# A nanobody interface on acetolactate synthase

The nanobody covers a surface of acetolactate synthase built from several strands, their neighbouring loops, a helical histidine and the leucine that ends the chain shown. All structures and effects on binding are computed, not measured, and may be mistaken.

Target, possibly a single domain: MKLAAALVLAATPALAIDVPSGQPVDLQEVLVDEIGAETWLRFRFTAPQIARDGGHIGHAQAGPDMAFLCDTLVIPYMAQYALAGDMIVISLADRVTEFGAVDPDATQFFEAFRVNGDTCIWEAL

Starting nanobody: EVQLVESGGGLVQTGDSLRLSCAASGSILRNAISAWFRQAPGKQRELVARVFPDGSTEYADFAKVRFTISRDTAKQTVYLQMSSLRPEDTAVYYCAVRFDGLPYWGQGTQVTVSS

Backbone model:
Amino acid sequence: MKLAAALVLAATPALAIDVPSGQPVDLQEVLVDEIGAETWLRFRFTAPQIARDGGHIGHAQAGPDMAFLCDTLVIPYMAQYALAGDMIVISLADRVTEFGAVDPDATQFFEAFRVNGDTCIWEAL
Amino acid sequence: EVQLVESGGGLVQTGDSLRLSCAASGSILRNAISAWFRQAPGKQRELVARVFPDGSTEYADFAKVRFTISRDTAKQTVYLQMSSLRPEDTAVYYCAVRFDGLPYWGQGTQVTVSS
Repeated sequence: MKLAAALVLAATPALAIDVPSGQPVDLQEVLVDEIGAETWLRFRFTAPQIARDGGHIGHAQAGPDMAFLCDTLVIPYMAQYALAGDMIVISLADRVTEFGAVDPDATQFFEAFRVNGDTCIWEAL
Repeated sequence: EVQLVESGGGLVQTGDSLRLSCAASGSILRNAISAWFRQAPGKQRELVARVFPDGSTEYADFAKVRFTISRDTAKQTVYLQMSSLRPEDTAVYYCAVRFDGLPYWGQGTQVTVSS
């Protein structure tokens, strides 16, 4: 098991962020993850309303929320901490999860983005 | 080290149906984006269909009526049900999955539709 590529940047701002769906979203952590020759920045959020049981936010609403977070939170965060990355991965989870651990009960959405100037470009599968 | 293995391709006649399968290693599909792409000779690879972790789907215009993407998370398999096949559907079909932000691709399965 190699964890050398993942550093926890615990100095994240604890801001309440208004996303397009109106759901509550909180930043859990920011990780720097080395994937081959690329640097990936992982912004991991909690969003309890995406839960399969009891939540009501699906991907149709969560996708735009993640794109909004990329433009409005991630870009300024990268500038503030002088971070650079080849890929931005934003994740929402319905509960706090440990990166790399399997949690079969958790609902998670992931979206990848590439930065172009001060804008995030969605990297569709 | 996710691996994807497609199966179910082959030679069929116009109007036939065919079901493609994509087996994923590991228990990943519940929280993954899964998709089918295709590439005809001399053309760029194009999206056929996509299914998101919540089960919602997205289809290319040519596929909306005739093709259905689905998945079985117990079997860790993604499917593409193709109906009313036409010669222009001839292509190599690729399974793709994005899990934990990383994209994975199968080797492809050939579908050939004869008139």

Numbering is sequential along each chain. Every replacement is in the nanobody, and each variant is built from and compared with the incumbent, the best design so far.

## Contacts from Arg52 to Leu125

In CDR1, p.Asn31Arg removes an amide that hydrogen-bonds to target Arg52 and the Gln108 backbone. The variant is far less likely to bind, by the model. No reliable pose emerges; a long cation probably suits the neighbourhood of Arg52 poorly.

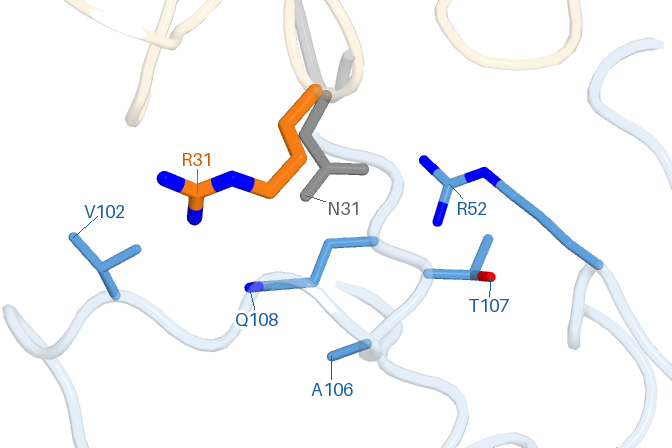
p.Asn31Arg laid onto the earlier pose near target Arg52 and Gln108, with the old side chain gray, the new orange and target residues blue. Throughout, dashed lines are the polar contacts of just the one model drawn; the text goes by what most predictions agree on, which may be fewer bonds.

The CDR3 pair p.Arg98Leu and p.Asp100Ile alters residues that respectively pack against target Leu125 and hydrogen-bond through the backbone to target Arg42. Predicted binding becomes much less likely. The placement is uncertain, and neither replacement can be blamed alone.

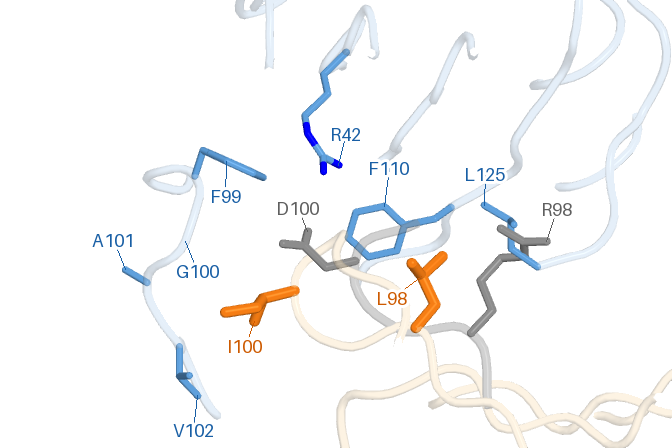
p.Arg98Leu and p.Asp100Ile with target Arg42, Phe110 and Leu125.

With p.Asn31Gly, the side chain bonding to target Arg52 and Gln108 disappears. By the model, this variant is also far less likely to bind. It has no dependable pose, and the two results at this position suggest that the amide's hydrogen bonds matter.

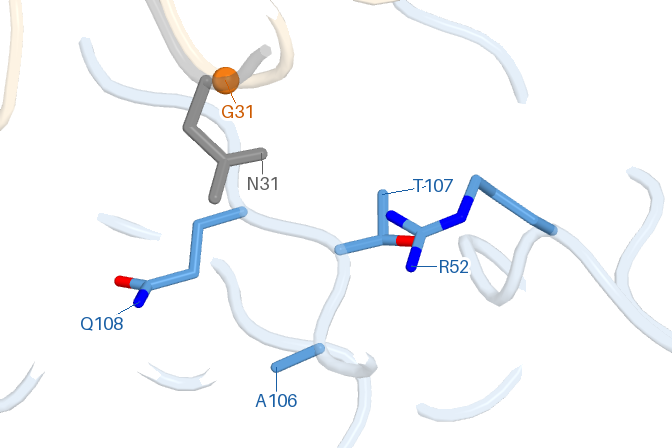
p.Asn31Gly near target Arg52 and Gln108.

Next, p.Ala35Phe enlarges a CDR1 contact with target Leu125, while p.Asp54Tyr replaces a CDR2 residue that lies against target Gly58, His59 and Phe109 and bonds to the His59 backbone. The model makes binding much less likely. No pose is trustworthy, and either ring might crowd the interface.

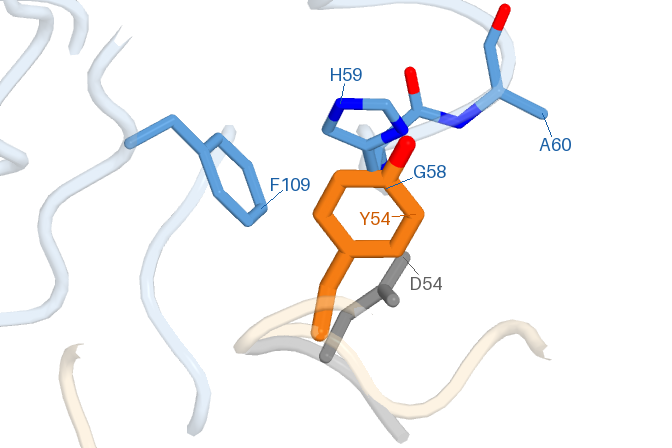
p.Asp54Tyr laid onto the earlier pose beside target Gly58, His59 and Phe109.

Together, p.Arg98Tyr and p.Asp100Tyr put aromatics at the contacts with target Leu125 and Arg42. The modelled likelihood of binding falls steeply. Added bulk or lost charges could be responsible, but there is no settled pose to distinguish them.

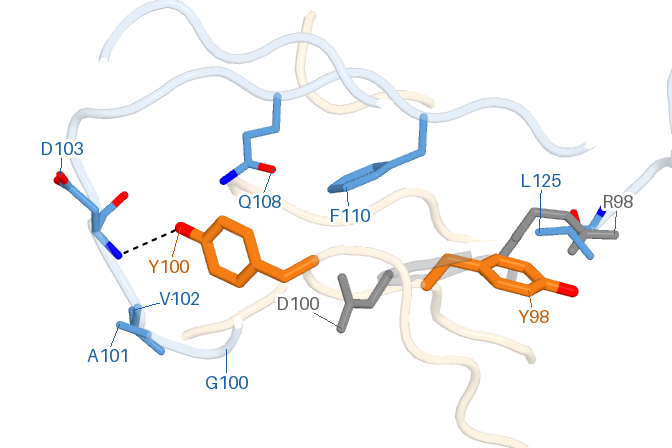
p.Arg98Tyr and p.Asp100Tyr with target Gln108, Phe110 and Leu125.

The replacements p.Arg30Lys and p.Phe52Thr affect a CDR1 arginine resting against the like-charged target Arg52 and a CDR2 ring packed on target His59. This variant is far less likely to bind, by the model. Its pose is unresolved; losing the ring is a plausible but untested cause.

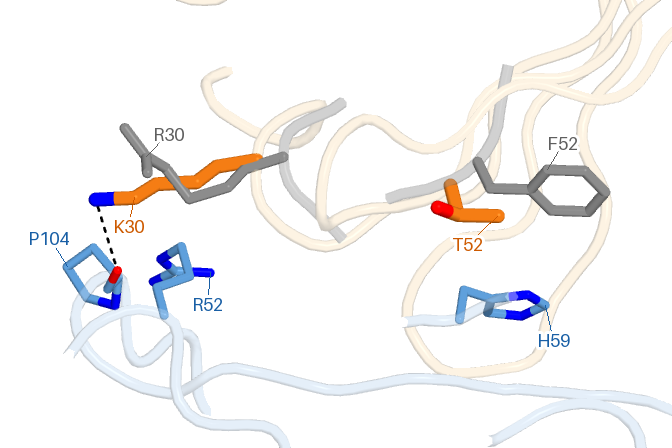
p.Arg30Lys and p.Phe52Thr near target Arg52, His59 and Pro104.

## The CDR2 and CDR3 loops

In CDR2, p.Ser56Gly removes a side chain that only grazes target His59. The modelled chance of binding is essentially unchanged, and the incumbent stays. Glycine makes no lasting contact, suggesting that the serine contributes little.

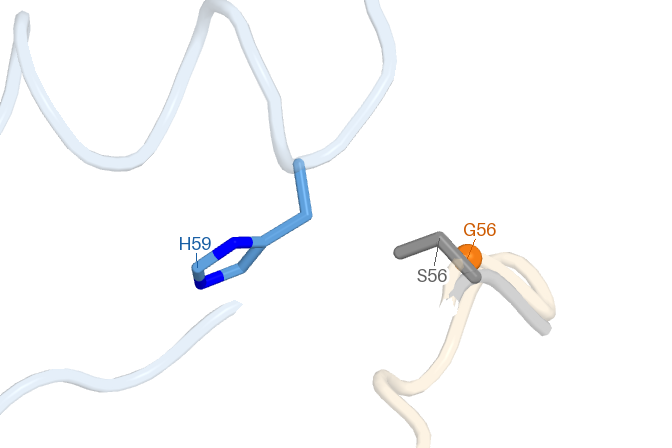
p.Ser56Gly beside target His59.

Combining p.Asp54Tyr with p.Asp100Leu changes the residues bonded to target His59 and Arg42. Binding is much less likely in the model. No clear pose results; removing two acids near basic target residues may contribute.

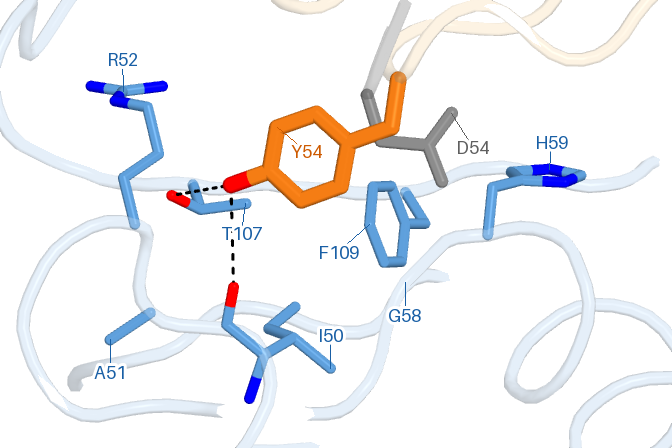
p.Asp54Tyr with target Gly58, His59 and Phe109.

The pair p.Ser56Thr and p.Asp100Asn modifies the faint contact with target His59 and the residue whose backbone bonds to target Arg42. The variant is less likely to bind, by the model. With no reliable pose, the cost of these conservative changes cannot be assigned to either.

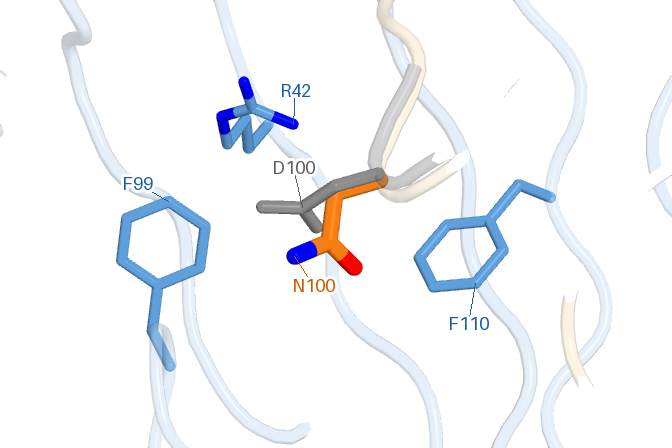
p.Asp100Asn near target Arg42, Phe99 and Phe110.

Alone, p.Asp100Ser shortens and neutralizes that same partner of target Arg42. The model rates binding less likely. The pose is uncertain, but the side chain apparently matters even though the original hydrogen bond uses the backbone.

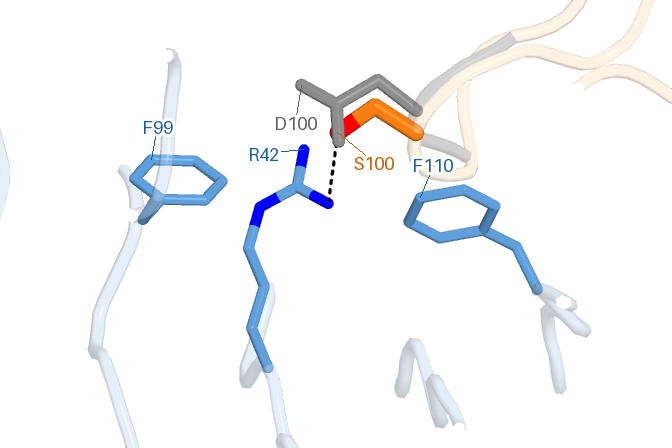
p.Asp100Ser near target Arg42, Phe99 and Phe110.

Another variant joins p.Asp54Asn, at the contact with target His59, to p.Gly101Phe, where CDR3 brushes target Trp40, Val89 and Phe110. It is far less likely to bind, by the model. No convincing pose forms; the ring may lack room, or the acid may be needed.

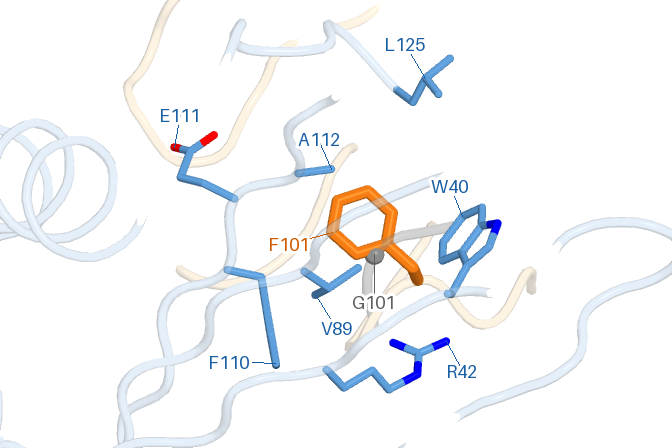
p.Gly101Phe among target Trp40, Val89 and Phe110.

## The flanks of the site

The single replacement p.Arg30Thr removes the positive charge lying against target Arg52. The variant is more likely to bind, by the model, and becomes the incumbent. Thr30 only skims target Arg52 and Pro104, while nanobody Phe99 gains packing on target Phe110. Reduced repulsion may help in this background, as may the new packing.

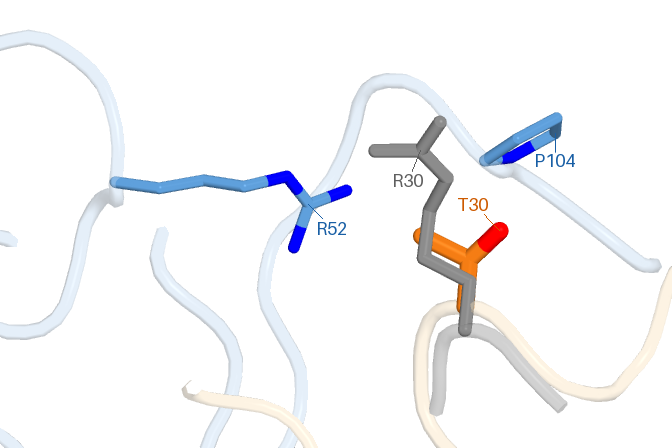
p.Arg30Thr beside target Arg52 and Pro104.

Then p.Phe52Tyr adds a hydroxyl to the ring on target His59, and p.Leu102Ile reshapes the CDR3 contact with target Ile35 and Trp40. Predicted binding is more likely, so both carry forward. Tyr52 still meets His59, Ile102 packs only on Trp40, and nanobody Phe99 loses target Phe110. These contacts do not explain the gain.

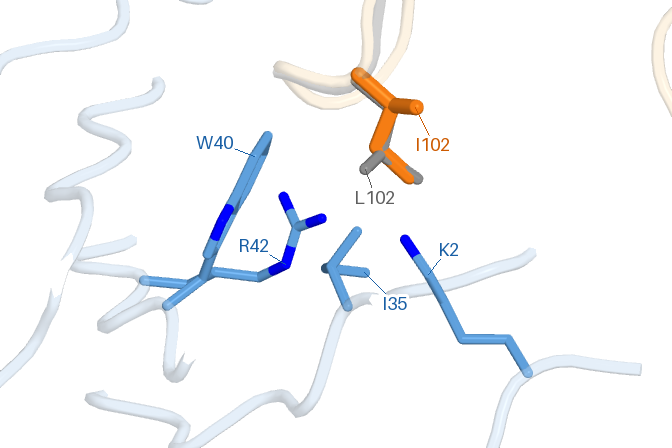
p.Leu102Ile with target Ile35 and Trp40.

The pair p.Asp54Tyr and p.Asp100Ala replaces one acid contacting target His59 and Phe109 and another contacting target Arg42 and, now, Phe110. By the model, the variant is less likely to bind. The pose changes: Tyr54 packs on target Leu3, Ala4 and Asp33 and hydrogen-bonds to Asp33 and Arg42, while Ala100 has no stable partner. The acids may have helped fix the original orientation.

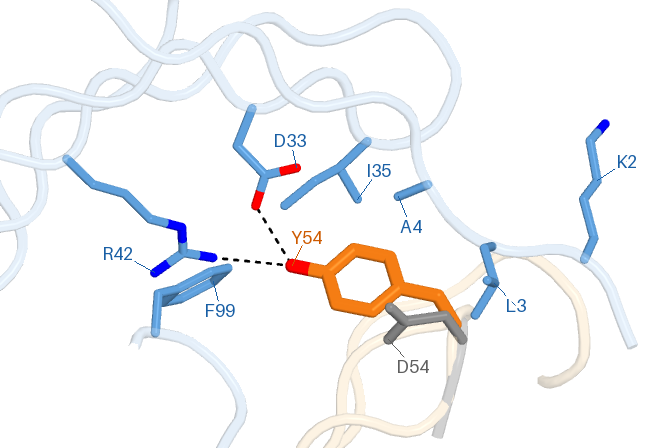
p.Asp54Tyr near target Leu3, Ala4, Asp33 and Arg42, with the old binder laid onto the new pose.

## Around Leu125 and Phe110

At the base of CDR3, p.Ala96Pro changes a residue now in marginal contact with target Leu125. Binding is about as likely as before, by the model, and the incumbent stands. Proline packs on Leu125, but the closer contact apparently adds little.

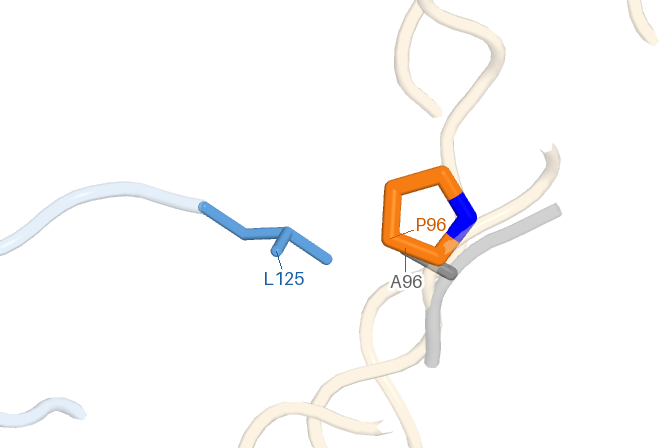
p.Ala96Pro beside target Leu125.

In CDR1, p.Ile33Thr puts a smaller, polar branched residue in place of one packed on target Leu125. The model finds this variant more likely to bind, and it takes over as incumbent. Thr33 keeps the contact, nanobody Ala96 now packs on Leu125 too, and Asp100 loses target Phe110. The smaller side chain may let the leucine seat better.

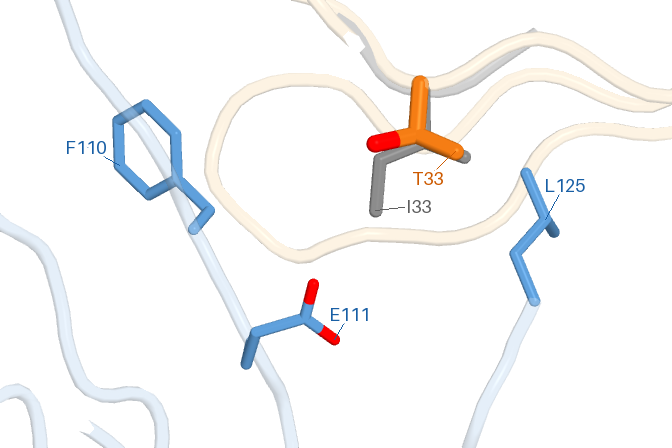
p.Ile33Thr with target Phe110, Glu111 and Leu125.

Next come p.Tyr52His, at the ring on target His59, and p.Arg98Leu, at an arginine that packs on target Leu125 and now bonds to the Glu123 backbone. The modelled likelihood of binding holds level, and neither is kept. His52 adds a hydrogen bond to target His59, and Leu98 packs on target Phe110 and Leu125.

Elsewhere, nanobody Asn31 trades target Gln108 for the Asp103 backbone, framework Phe37 and Leu47 reach target Ala124, and Thr33 loses Leu125. Gains and losses seem to cancel.

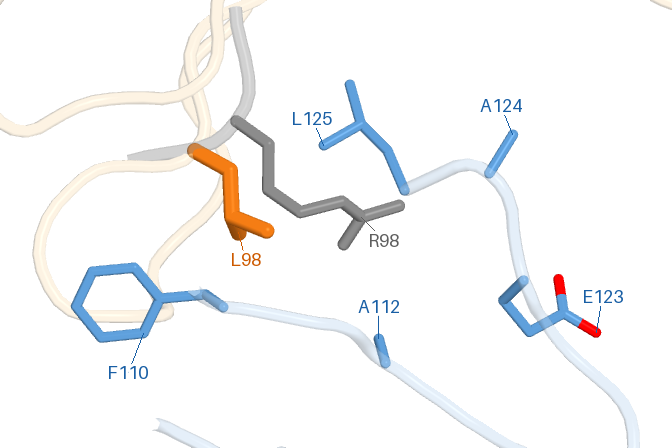
p.Arg98Leu with target Phe110, Glu123 and Leu125.

The replacement p.Arg98Lys keeps the charge at the contact with target Glu123 and Leu125. This variant is less likely to bind, by the model. Lysine retains both interactions and nanobody Asp100 regains target Phe110, so the contacts leave the decline unexplained.

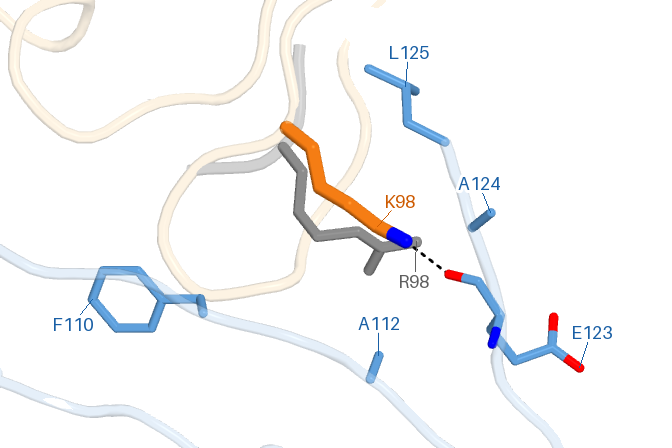
p.Arg98Lys with target Glu123 and Leu125.

The pair p.Thr30Arg and p.Asp100Asn restores arginine where threonine skims target Arg52 and Pro104, and neutralizes the residue whose backbone bonds to target Arg42. The variant is more likely to bind, by the model, and both are retained. Arg30 packs on target Arg52 despite their like charges, bonds to it through its own backbone, and bonds to the Pro104 backbone. Asn100 keeps Arg42 and packs on target Phe99 and Phe110.

These added contacts may outweigh the repulsion, though neither replacement is isolated. Arginine at 30 and asparagine at 100 each fared worse in earlier settings, so context appears to matter.

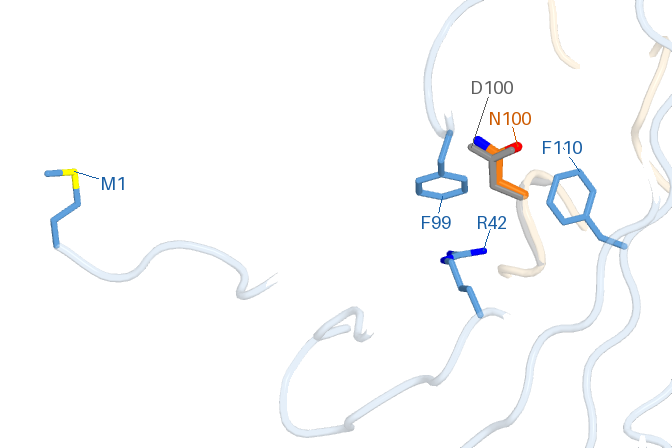
p.Asp100Asn with target Arg42, Phe99 and Phe110.

## The interface as a whole

This last variant is the best overall. It carries p.Ile33Thr, p.Phe52Tyr, p.Asp100Asn and p.Leu102Ile, has a confidently predicted interface, and is far more likely to bind than the starting nanobody, by the model.

Final nanobody: EVQLVESGGGLVQTGDSLRLSCAASGSILRNATSAWFRQAPGKQRELVARVYPDGSTEYADFAKVRFTISRDTAKQTVYLQMSSLRPEDTAVYYCAVRFNGIPYWGQGTQVTVSS

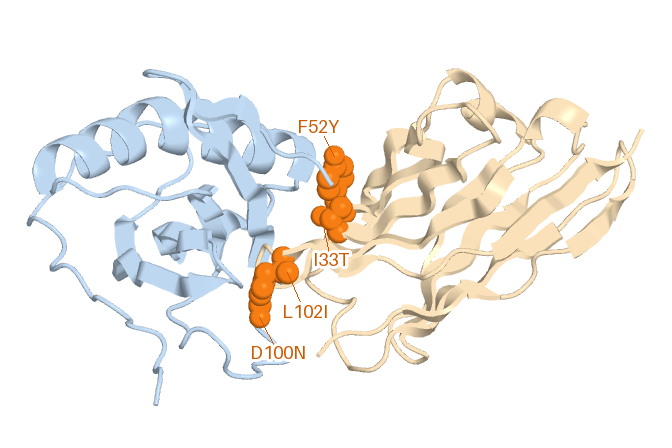
The final complex, with the target pale blue, the nanobody pale orange and side chains that differ from the start as orange spheres.

The predictions favor enclosing target Leu125 with nanobody Thr33, Ala35, Phe37, Ala96 and Arg98, while Arg50 bonds to its backbone. They favor asparagine at nanobody position 31 for hydrogen bonds to target Arg52, Ala106 and Gln108, and a ring at 52, with Pro53 and Asp54, against target His59 and Phe109. In CDR3, they favor asparagine or aspartate at 100 beside target Arg42 and an aliphatic residue at 102 on target Trp40. Position 30 accepts threonine or arginine, depending on context.

The predictions disfavor arginine or glycine at 31, lysine at 98 and serine at 100. Large hydrophobic side chains at 35, 54, 100 and 101 also look best avoided, although they were tested only in pairs of replacements.